# Designing an antibody against a four-helix bundle, one edit at a time

The target is a four-helix bundle protein from Pseudomonadota, and the binder is an antibody Fv, made of a VH and a VL domain. Structures and outcomes alike are computed, not measured: the effect of each edit is inferred from how favorably a structure prediction model rates the interface.

Target sequence: MTQKIRDHKDLEVWKKGKTLVKEIYLITAQFPPTEKYNLSSQMQRAAISIPANIAEGYMRASRKEYLQFLAIASGSASELETLIIIAAELGFIKPAQTIILSKTADDLRRMLFGLRQKLAQTPKPNTQNPIAA

Starting VH and VL: VH: EVQLQESGPSLVKPSQTLSLTCSVTGDSFSSGQISWIRKFPGNKLEYMGYIALNGRKDYHPSLKSRISITRDTSKNQYYLQLNSVTTEDTATYYCASELGDVWGAGTTVTVSS VL: DIVLTQSPATLSVTPGDSVSLSCRASQSVDEFLHWYQQKSHESPRLLIKYADRLLSGIPSRFSGSGSGTDFTLSINSVETEDFGMYFCQQAYEDIFTFGGGTKLEIK

Predicted complex (target, then binder):
């Protein structure tokens, strides 16, 4: 069941992306100070990029542009999951927390994939079939 | 591609120390965190503990007093030491990657007089 | 410690049968439940992450369901290569724990 979407803040994928940003900032605050401008910074940027690109794409008038920003958001979710795994291997995140954060990143990729597939399958405006606005 | 292989004695006497090595080949960075798991006769699995690249480690509470997991970064090897073994420590011992998607072949250790 | 109870302990079936294996947790683990397969003389193989997500390369006849405390691994139309041990593992809290396993064997 989809609710009526009037703003990017109504999108579940945006809400989940915003939550992940907070979780990443909290966990990276516990990393060694030497990582402040390295792994911590990269994880934070990748995390922020997810909801930021969803919001920017939503505001675009064309479907093609919206799809492009969602693709960027999806790439950032993949980058973030990789960085989470690297952080765990280095010992900065415990195994159970790694699994929880990785699932959230995977959830975002799956949600973004579904949204992109739905948008890519929408008929062109000149089709005779009714399309919901 | 990461490959893991356990090695060590197949027979250890009670009260001795069991020492095993996990050798990692392939991309050494992707093998930065290694877990040790054992399978008892009767097919029960026990997660023994892990060690990460920076030396962070944690152990199963029941083993904490006699287990030590260490690594040698220059050899890309990880070590399991279990002190004061009993026959109840007879098991097949595995090392595995953090993601659980790569496991060694396992090595069977019998603790017997 | 989170205790995982698998049932049945042994399941004897003919190739082509469909089966379901149960894993019950002593407390909620949300979706953080993984399934492993171990065939004779092999290492455990991860089949399913997060209760219901098949790993790449795992046949689509495998599926998982459940959340919280009750989880199911289903095999639609068992093939001869599927016989062996199946374990569930909680990944909700450190230190991880495994269920006692279900042996899937040929009837």
């Amino acid at each position: 069941m989809t609710q009526k979407i009037r703003d990017h803040k109504d999108l579940e994928v945006w809400k989940k992306g915003k939550t992940l940003v907070k979780e990443i900032y909290l966990i990276t605050a516990q990393f060694p100070p030497t990582e402040k401008y390295n792994l911590s910074s990269q994880m934070q940027r990748a995390a922020i990029s997810i909801p930021a690109n969803i919001a920017e794409g939503y505001m675009r008038a064309s479907r093609k542009e919206y799809l492009q920003f969602l693709a960027i958001a999806s790439g950032s979710a993949s980058e973030l999951e990789t960085l989470i795994i690297i952080a765990a291997e280095l010992g900065f995140i415990k195994p159970a927390q790694t699994i929880i954060l990785s699932k959230t990143a995977d959830d975002l990729r799956r949600m973004l994939f579904g949204l992109r597939q739905k948008l890519a399958q929408t008929p062109k405006p000149n089709t005779q079939n009714p399309i919901a606005a | 591609e990461v490959q893991l292989q356990e090695s060590g004695p197949s027979l250890v006497k009670p009260s001795q120390t069991l020492s095993l090595t996990c050798s990692v080949t392939g991309d050494s960075f992707s093998s930065g965190q290694i877990s040790w798991i054992r399978k008892f006769p009767g097919n029960k699995l026990e997660y023994m503990g892990y060690i990460a690249l920076n030396g962070r480690k944690d152990y199963h509470p029941s083993l904490k007093s006699r287990i030590s997991i260490t690594r040698d970064t220059s050899k890309n090897q990880y070590y399991l030491q279990l002190n004061s073994v009993t026959t109840e420590d007879t098991a097949t011992y595995y090392c595995a990657s953090e993601l659980g998607d790569v496991w060694g072949a396992g090595t069977t250790v019998t603790v017997s007089s | 410690d989170i205790v995982l109870t698998q049932s049945p302990a042994t399941l004897s079936v003919t190739p082509g049968d469909s089966v379901s294996l149960s894993c019950r947790a002593s407390q909620s683990v949300d979706e953080f439940l993984h399934w492993y397969q171990q065939k004779s003389h092999e290492s455990p193989r991860l089949l399913i992450k997060y209760a219901d997500r098949l790993l790449s390369g795992i046949p689509s006849r495998f599926s998982g369901s459940g959340s919280g405390t009750d989880f199911t691994l289903s095999i639609n139309s068992v093939e001869t290569e599927d016989f062996g041990m199946y374990f569930c593992q909680q990944a909700y809290e450190d230190i991880f724990t495994f269920g006692g396993g279900t042996k899937l064997e040929i009837k």

Residues are numbered sequentially along each chain. In the starting model, the antibody sits across a helix, the loop after it and the helix that follows. On the VH side, Y50 rests on target P95, while L53 and N54 form backbone hydrogen bonds with target E89 and L90. R56 reaches the loop at target G91 and K94. On the VL side, F32, Y50, A91 and F96 gather around target I99, D94 sits over target P95 and A96, and R53 faces the acidic pair D106 and D107.

Each candidate below is judged against the current lead, which changes only when a candidate is predicted to beat it.

## VH G32P with VH R56K

Do G32P in CDR-H1 and R56K in CDR-H2 do anything to binding at all?

Prediction: Yes, together they weaken it, by a large margin. In the starting design, G32 only grazes target E89. R56 does more: its side chain hydrogen-bonds to the backbone of G91 and lies against G91 and K94, despite sharing K94's positive charge. The model finds no reliable placement for the edited antibody, so neither new residue has contacts to compare. Proline is much more rigid than glycine and may disturb the loop, but the pairing leaves the blame unassigned. The starting design remains the current lead.

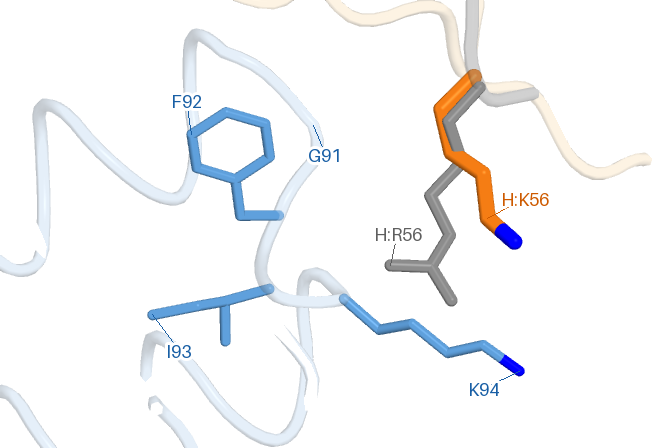
VH R56K beside target residues G91, F92, I93 and K94, with the old side chain in gray, the new one in orange and the target in blue. These views use one predicted model apiece and draw its polar contacts as dashes; some don't hold up in repeat predictions, and the text doesn't count them.

## VL E93Q

Is E93Q, in CDR-L3, deleterious to binding of the target?

Prediction: No; it is advantageous. E93 lies at the edge of the interface, lightly touching target A96, and Q93 does the same. The edit removes a negative charge while keeping a polar side chain of similar size. The contacts do not explain the predicted gain. Q93 is carried forward in the new current lead.

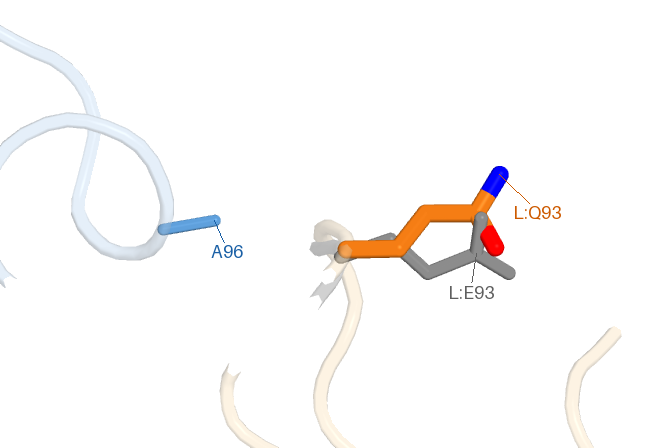
VL E93Q near target residue A96.

## VL L55E

Does L55E, in CDR-L2, confer improved recognition of the target?

Prediction: No; recognition is unaffected. L55 has no lasting contact with the target, and neither does E55. Swapping a greasy side chain for an acidic one is a drastic change in chemistry, but here it happens away from the modelled interface, which probably accounts for the flat result. The current lead keeps L55.

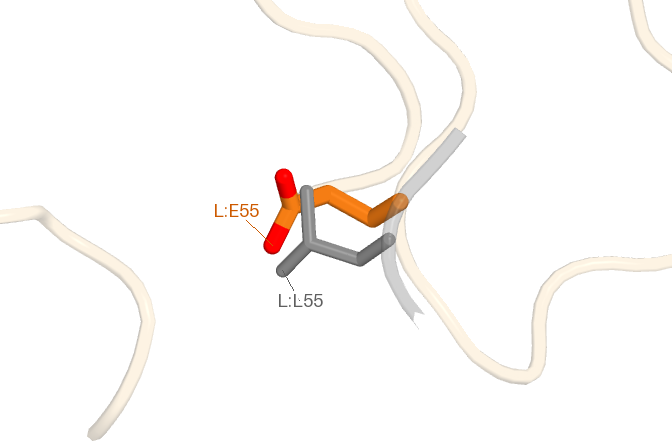
VL L55E, with no target residue close enough to be drawn.

## VL F32Y

Should F32Y, in CDR-L1, be avoided?

Prediction: Not necessarily; it's neutral. F32 lies against target I99, I100 and K103, and Y32 covers the same residues. Tyrosine keeps the aromatic ring and adds a hydroxyl, so the likely reason for the small effect is that the ring does most of the work. The current lead keeps F32.

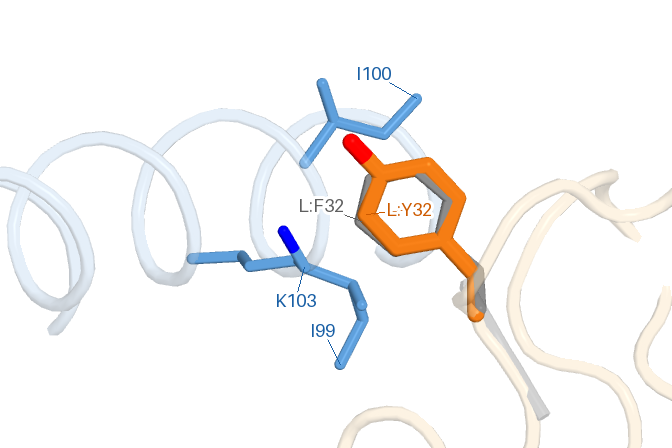
VL F32Y against target residues I99, I100 and K103.

## VL A91D

Does A91D, in CDR-L3, do anything to binding at all?

Prediction: Yes, it weakens it severely. A91 is a small, nonpolar residue resting against target I99, itself nonpolar. With D91 the model no longer settles on a trustworthy arrangement, so there are no new contacts to read. A plausible reason is that a charged side chain is a poor partner for isoleucine. The current lead keeps A91.

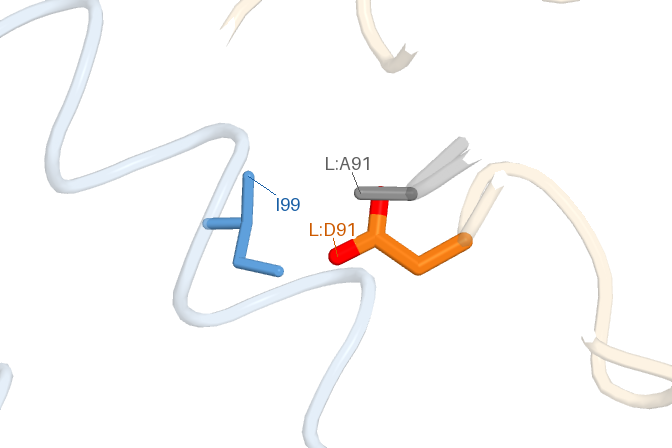
VL A91D laid onto the earlier design's pose, beside target residue I99.

## VL R53T

Is R53T, in CDR-L2, deleterious to binding of the target?

Prediction: Yes, deleterious, and plainly so. R53 forms salt bridges with target D106 and D107 and lies along K103 and R110, tolerating their matching positive charge. T53 makes no lasting contact. Nearby, VL E31 leaves K103 and ends up close to D107, another negative charge. The likely reason for the loss is that threonine is too short and has no charge to offer the aspartates. The current lead keeps R53.

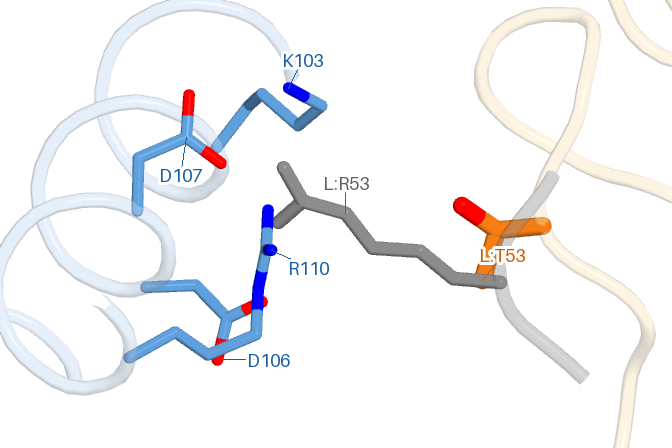
VL R53T near target residues K103, D106, D107 and R110.

## VH Q33L with VH L99M

Do Q33L in CDR-H1 and L99M in CDR-H3 confer improved recognition of the target?

Prediction: Yes, recognition improves. At position 33, glutamine and leucine alike only skim target A88, E89 and P95. The visible change is at position 99, where leucine has no steady partner but methionine settles against target I99. That nonpolar pairing may contribute to the gain, though the edits were made together and neither can be credited alone. L33 and M99 both join the current lead.

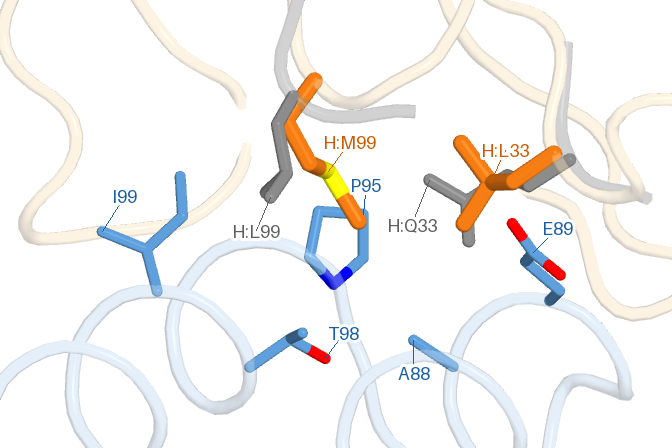
VH Q33L and L99M near target residues A88, E89, P95, T98 and I99.

## VL D94Y

Should D94Y, in CDR-L3, be avoided?

Prediction: Yes, binding drops, and by a lot. D94 sits over target P95 and A96, and its side chain hydrogen-bonds to the backbone of A96. With Y94 the model offers no dependable pose, so what tyrosine would touch is unknown. Tyrosine is far bulkier and lacks the negative charge; either difference could make it a poor fit for this spot. The current lead keeps D94.

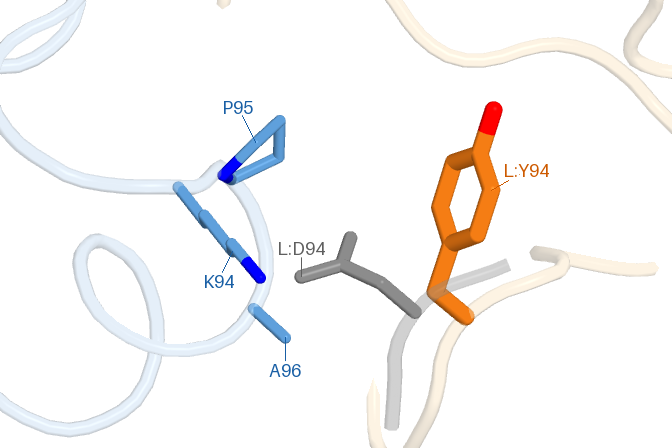
VL D94Y near target residues K94, P95 and A96.

## VH E98L

Does E98L, in CDR-H3, do anything to binding at all?

Prediction: Yes, it strengthens it. In the current lead, E98 has no steady contact, and in the starting design it sat near target E89, a residue of the same charge. L98 instead lies against target P95 and T98. Around it, VH L33 now rests on E89, and the side chain of VL Y50 gains a hydrogen bond to the backbone of I99. A reasonable inference is that a nonpolar side chain suits the surface by P95 better than an acid does. L98 enters the current lead.

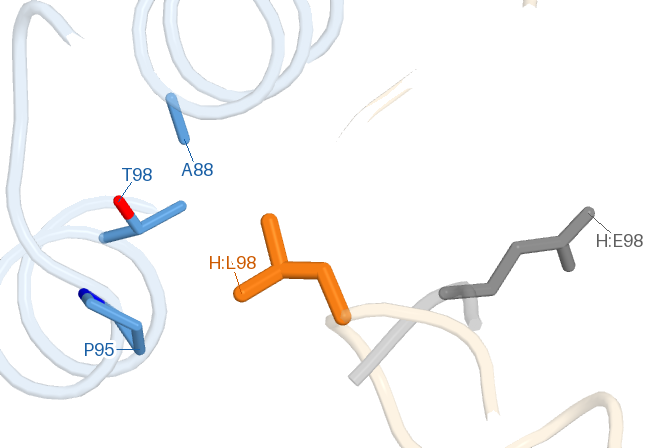
VH E98L near target residues A88, P95 and T98.

## VH L33Q with VL Y50G

Are L33Q in CDR-H1 and Y50G in CDR-L2 deleterious to binding of the target?

Prediction: Yes, deleterious, with a large loss. Q33 returns to skimming target A88, E89 and P95, where L33 had rested on E89. The change at VL position 50 is more drastic: Y50 lies on I99 and K103 and hydrogen-bonds to the backbone of both, whereas G50 merely grazes K103. VL R53 also loses its contact with K103, and VL E31 moves close to the like-charged D107. Glycine has no side chain to replace what tyrosine supplied, which probably matters, but the pair was not separated. The current lead keeps L33 and Y50.

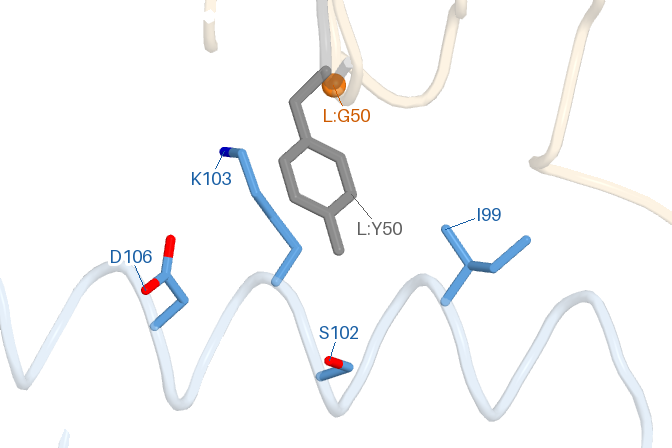
VL Y50G near target residues I99, S102, K103 and D106.

## VH S30Y

Does S30Y, in CDR-H1, confer improved recognition of the target?

Prediction: No; recognition is unaffected. S30 brushes target E89, and so does Y30. The added ring finds no new partner in the model, so the extra size appears to buy nothing. The current lead keeps S30.

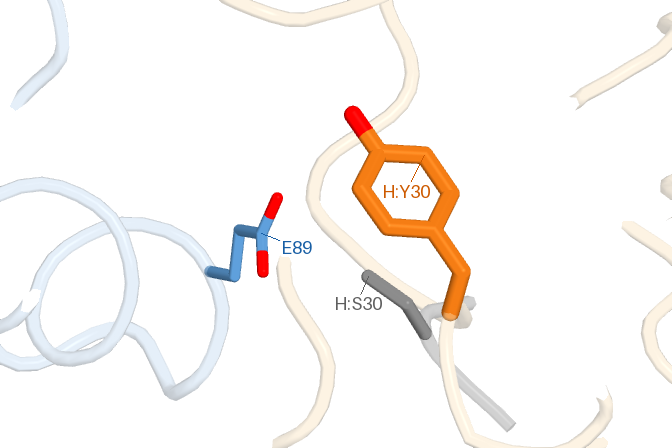
VH S30Y near target residue E89.

## VH L98M with VL Y50E

Should L98M in CDR-H3 and Y50E in CDR-L2 be avoided?

Prediction: Not necessarily; together they're neutral. M98 stays on target P95 and T98 and also reaches A88. E50 gives up I99 and both backbone hydrogen bonds but stays against K103, whose positive charge should suit it. VL E31 now forms a salt bridge with K103, though it also nears D107, and VH L33 adds contact with P95. Gains and losses may offset each other, but the pairing could hide opposing effects. The current lead keeps L98 and Y50.

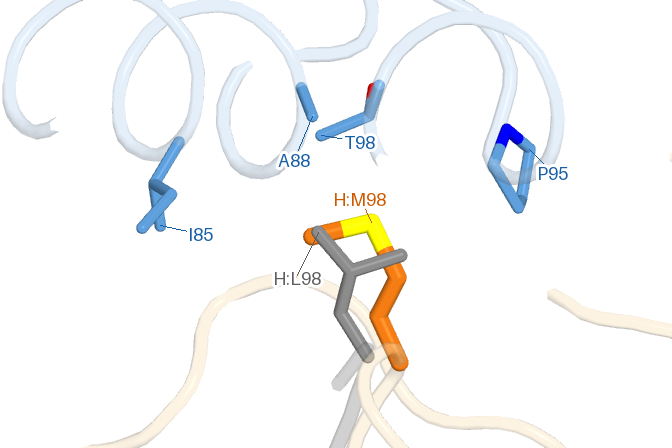
VH L98M near target residues I85, A88, P95 and T98.

## VH Y50W with VL E31W

Do Y50W in CDR-H2 and E31W in CDR-L1 do anything to binding at all?

Prediction: Not really, the combination is neutral. On VH, Y50 and W50 both rest on target P95. On VL, E31 and W31 both rest on K103. One aromatic replaces another in the first case, and the partners stay the same in both, which fits the flat result. The current lead keeps Y50 and E31.

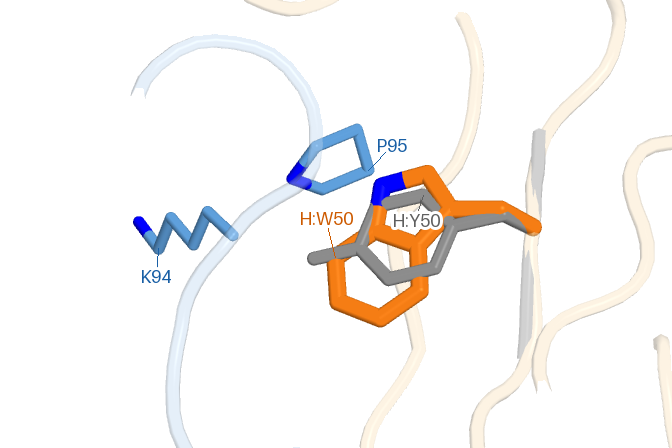
VH Y50W near target residues K94 and P95.

## VL Q93E

Is Q93E, which restores the original residue in CDR-L3, deleterious to binding of the target?

Prediction: No, it is neutral. E93 touches target A96 as lightly as Q93 does. Elsewhere, VH L98 loses its contact with T98, without a clear cost. The earlier gain from the opposite edit therefore does not show up as a loss here, and the contacts do not say why. The current lead keeps Q93.

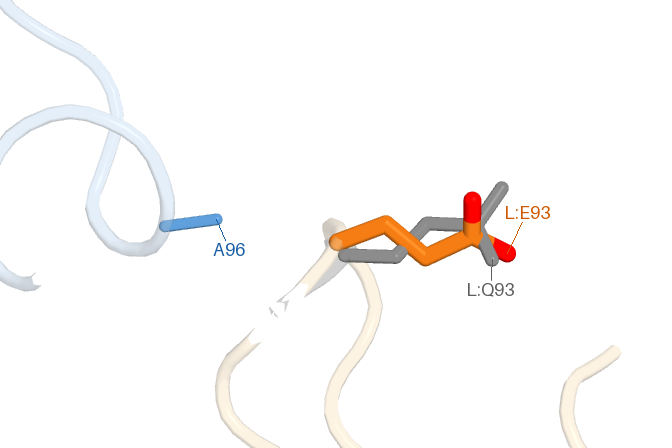
VL Q93E near target residue A96.

## The final design

The best design overall is the one that took shape at VH E98L. It carries VH Q33L, E98L and L99M, plus VL E93Q, and is predicted to bind far better than the starting antibody.

Final VH and VL: VH: EVQLQESGPSLVKPSQTLSLTCSVTGDSFSSGLISWIRKFPGNKLEYMGYIALNGRKDYHPSLKSRISITRDTSKNQYYLQLNSVTTEDTATYYCASLMGDVWGAGTTVTVSS VL: DIVLTQSPATLSVTPGDSVSLSCRASQSVDEFLHWYQQKSHESPRLLIKYADRLLSGIPSRFSGSGSGTDFTLSINSVETEDFGMYFCQQAYQDIFTFGGGTKLEIK

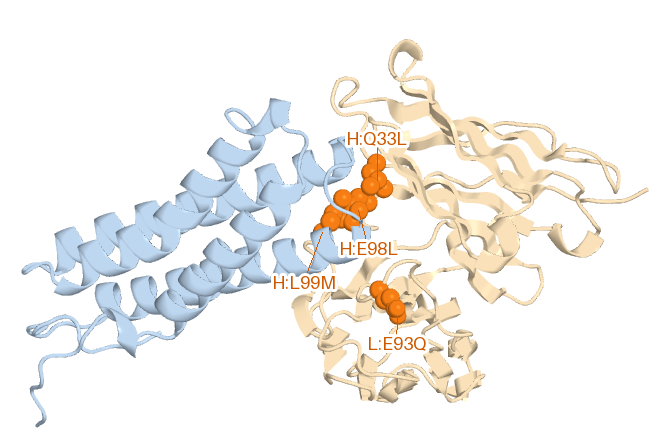
The whole final complex, with the target in pale blue, the binder in pale orange and the side chains that differ from the start as orange spheres.

## What this target wants from a binder

The predictions favor a nonpolar center with a charged edge. Around target P95, T98 and I99, they favor leucine at VH 98, with methionine tolerated in a paired test, and an aromatic at VH 50. They also favor an aromatic ring at VL 32 and the small alanine at VL 91, where aspartate is costly. Methionine at VH 99 looks helpful, but it arrived together with L33.

At the edge, VL R53 answers target D106 and D107, and threonine cannot replace it. VL D94 suits the backbone at A96, and tyrosine there is best avoided. VL 50 seems to need a side chain that reaches K103: tyrosine does, glutamate may serve, and glycine looks risky, though both replacements were tested only in pairs. VH R56 makes useful-looking contacts with the G91 loop, but its own importance was never isolated.

Some positions offer little leverage. VH 30 and VL 55 barely respond, and glutamine's advantage at VL 93 depends on the design around it.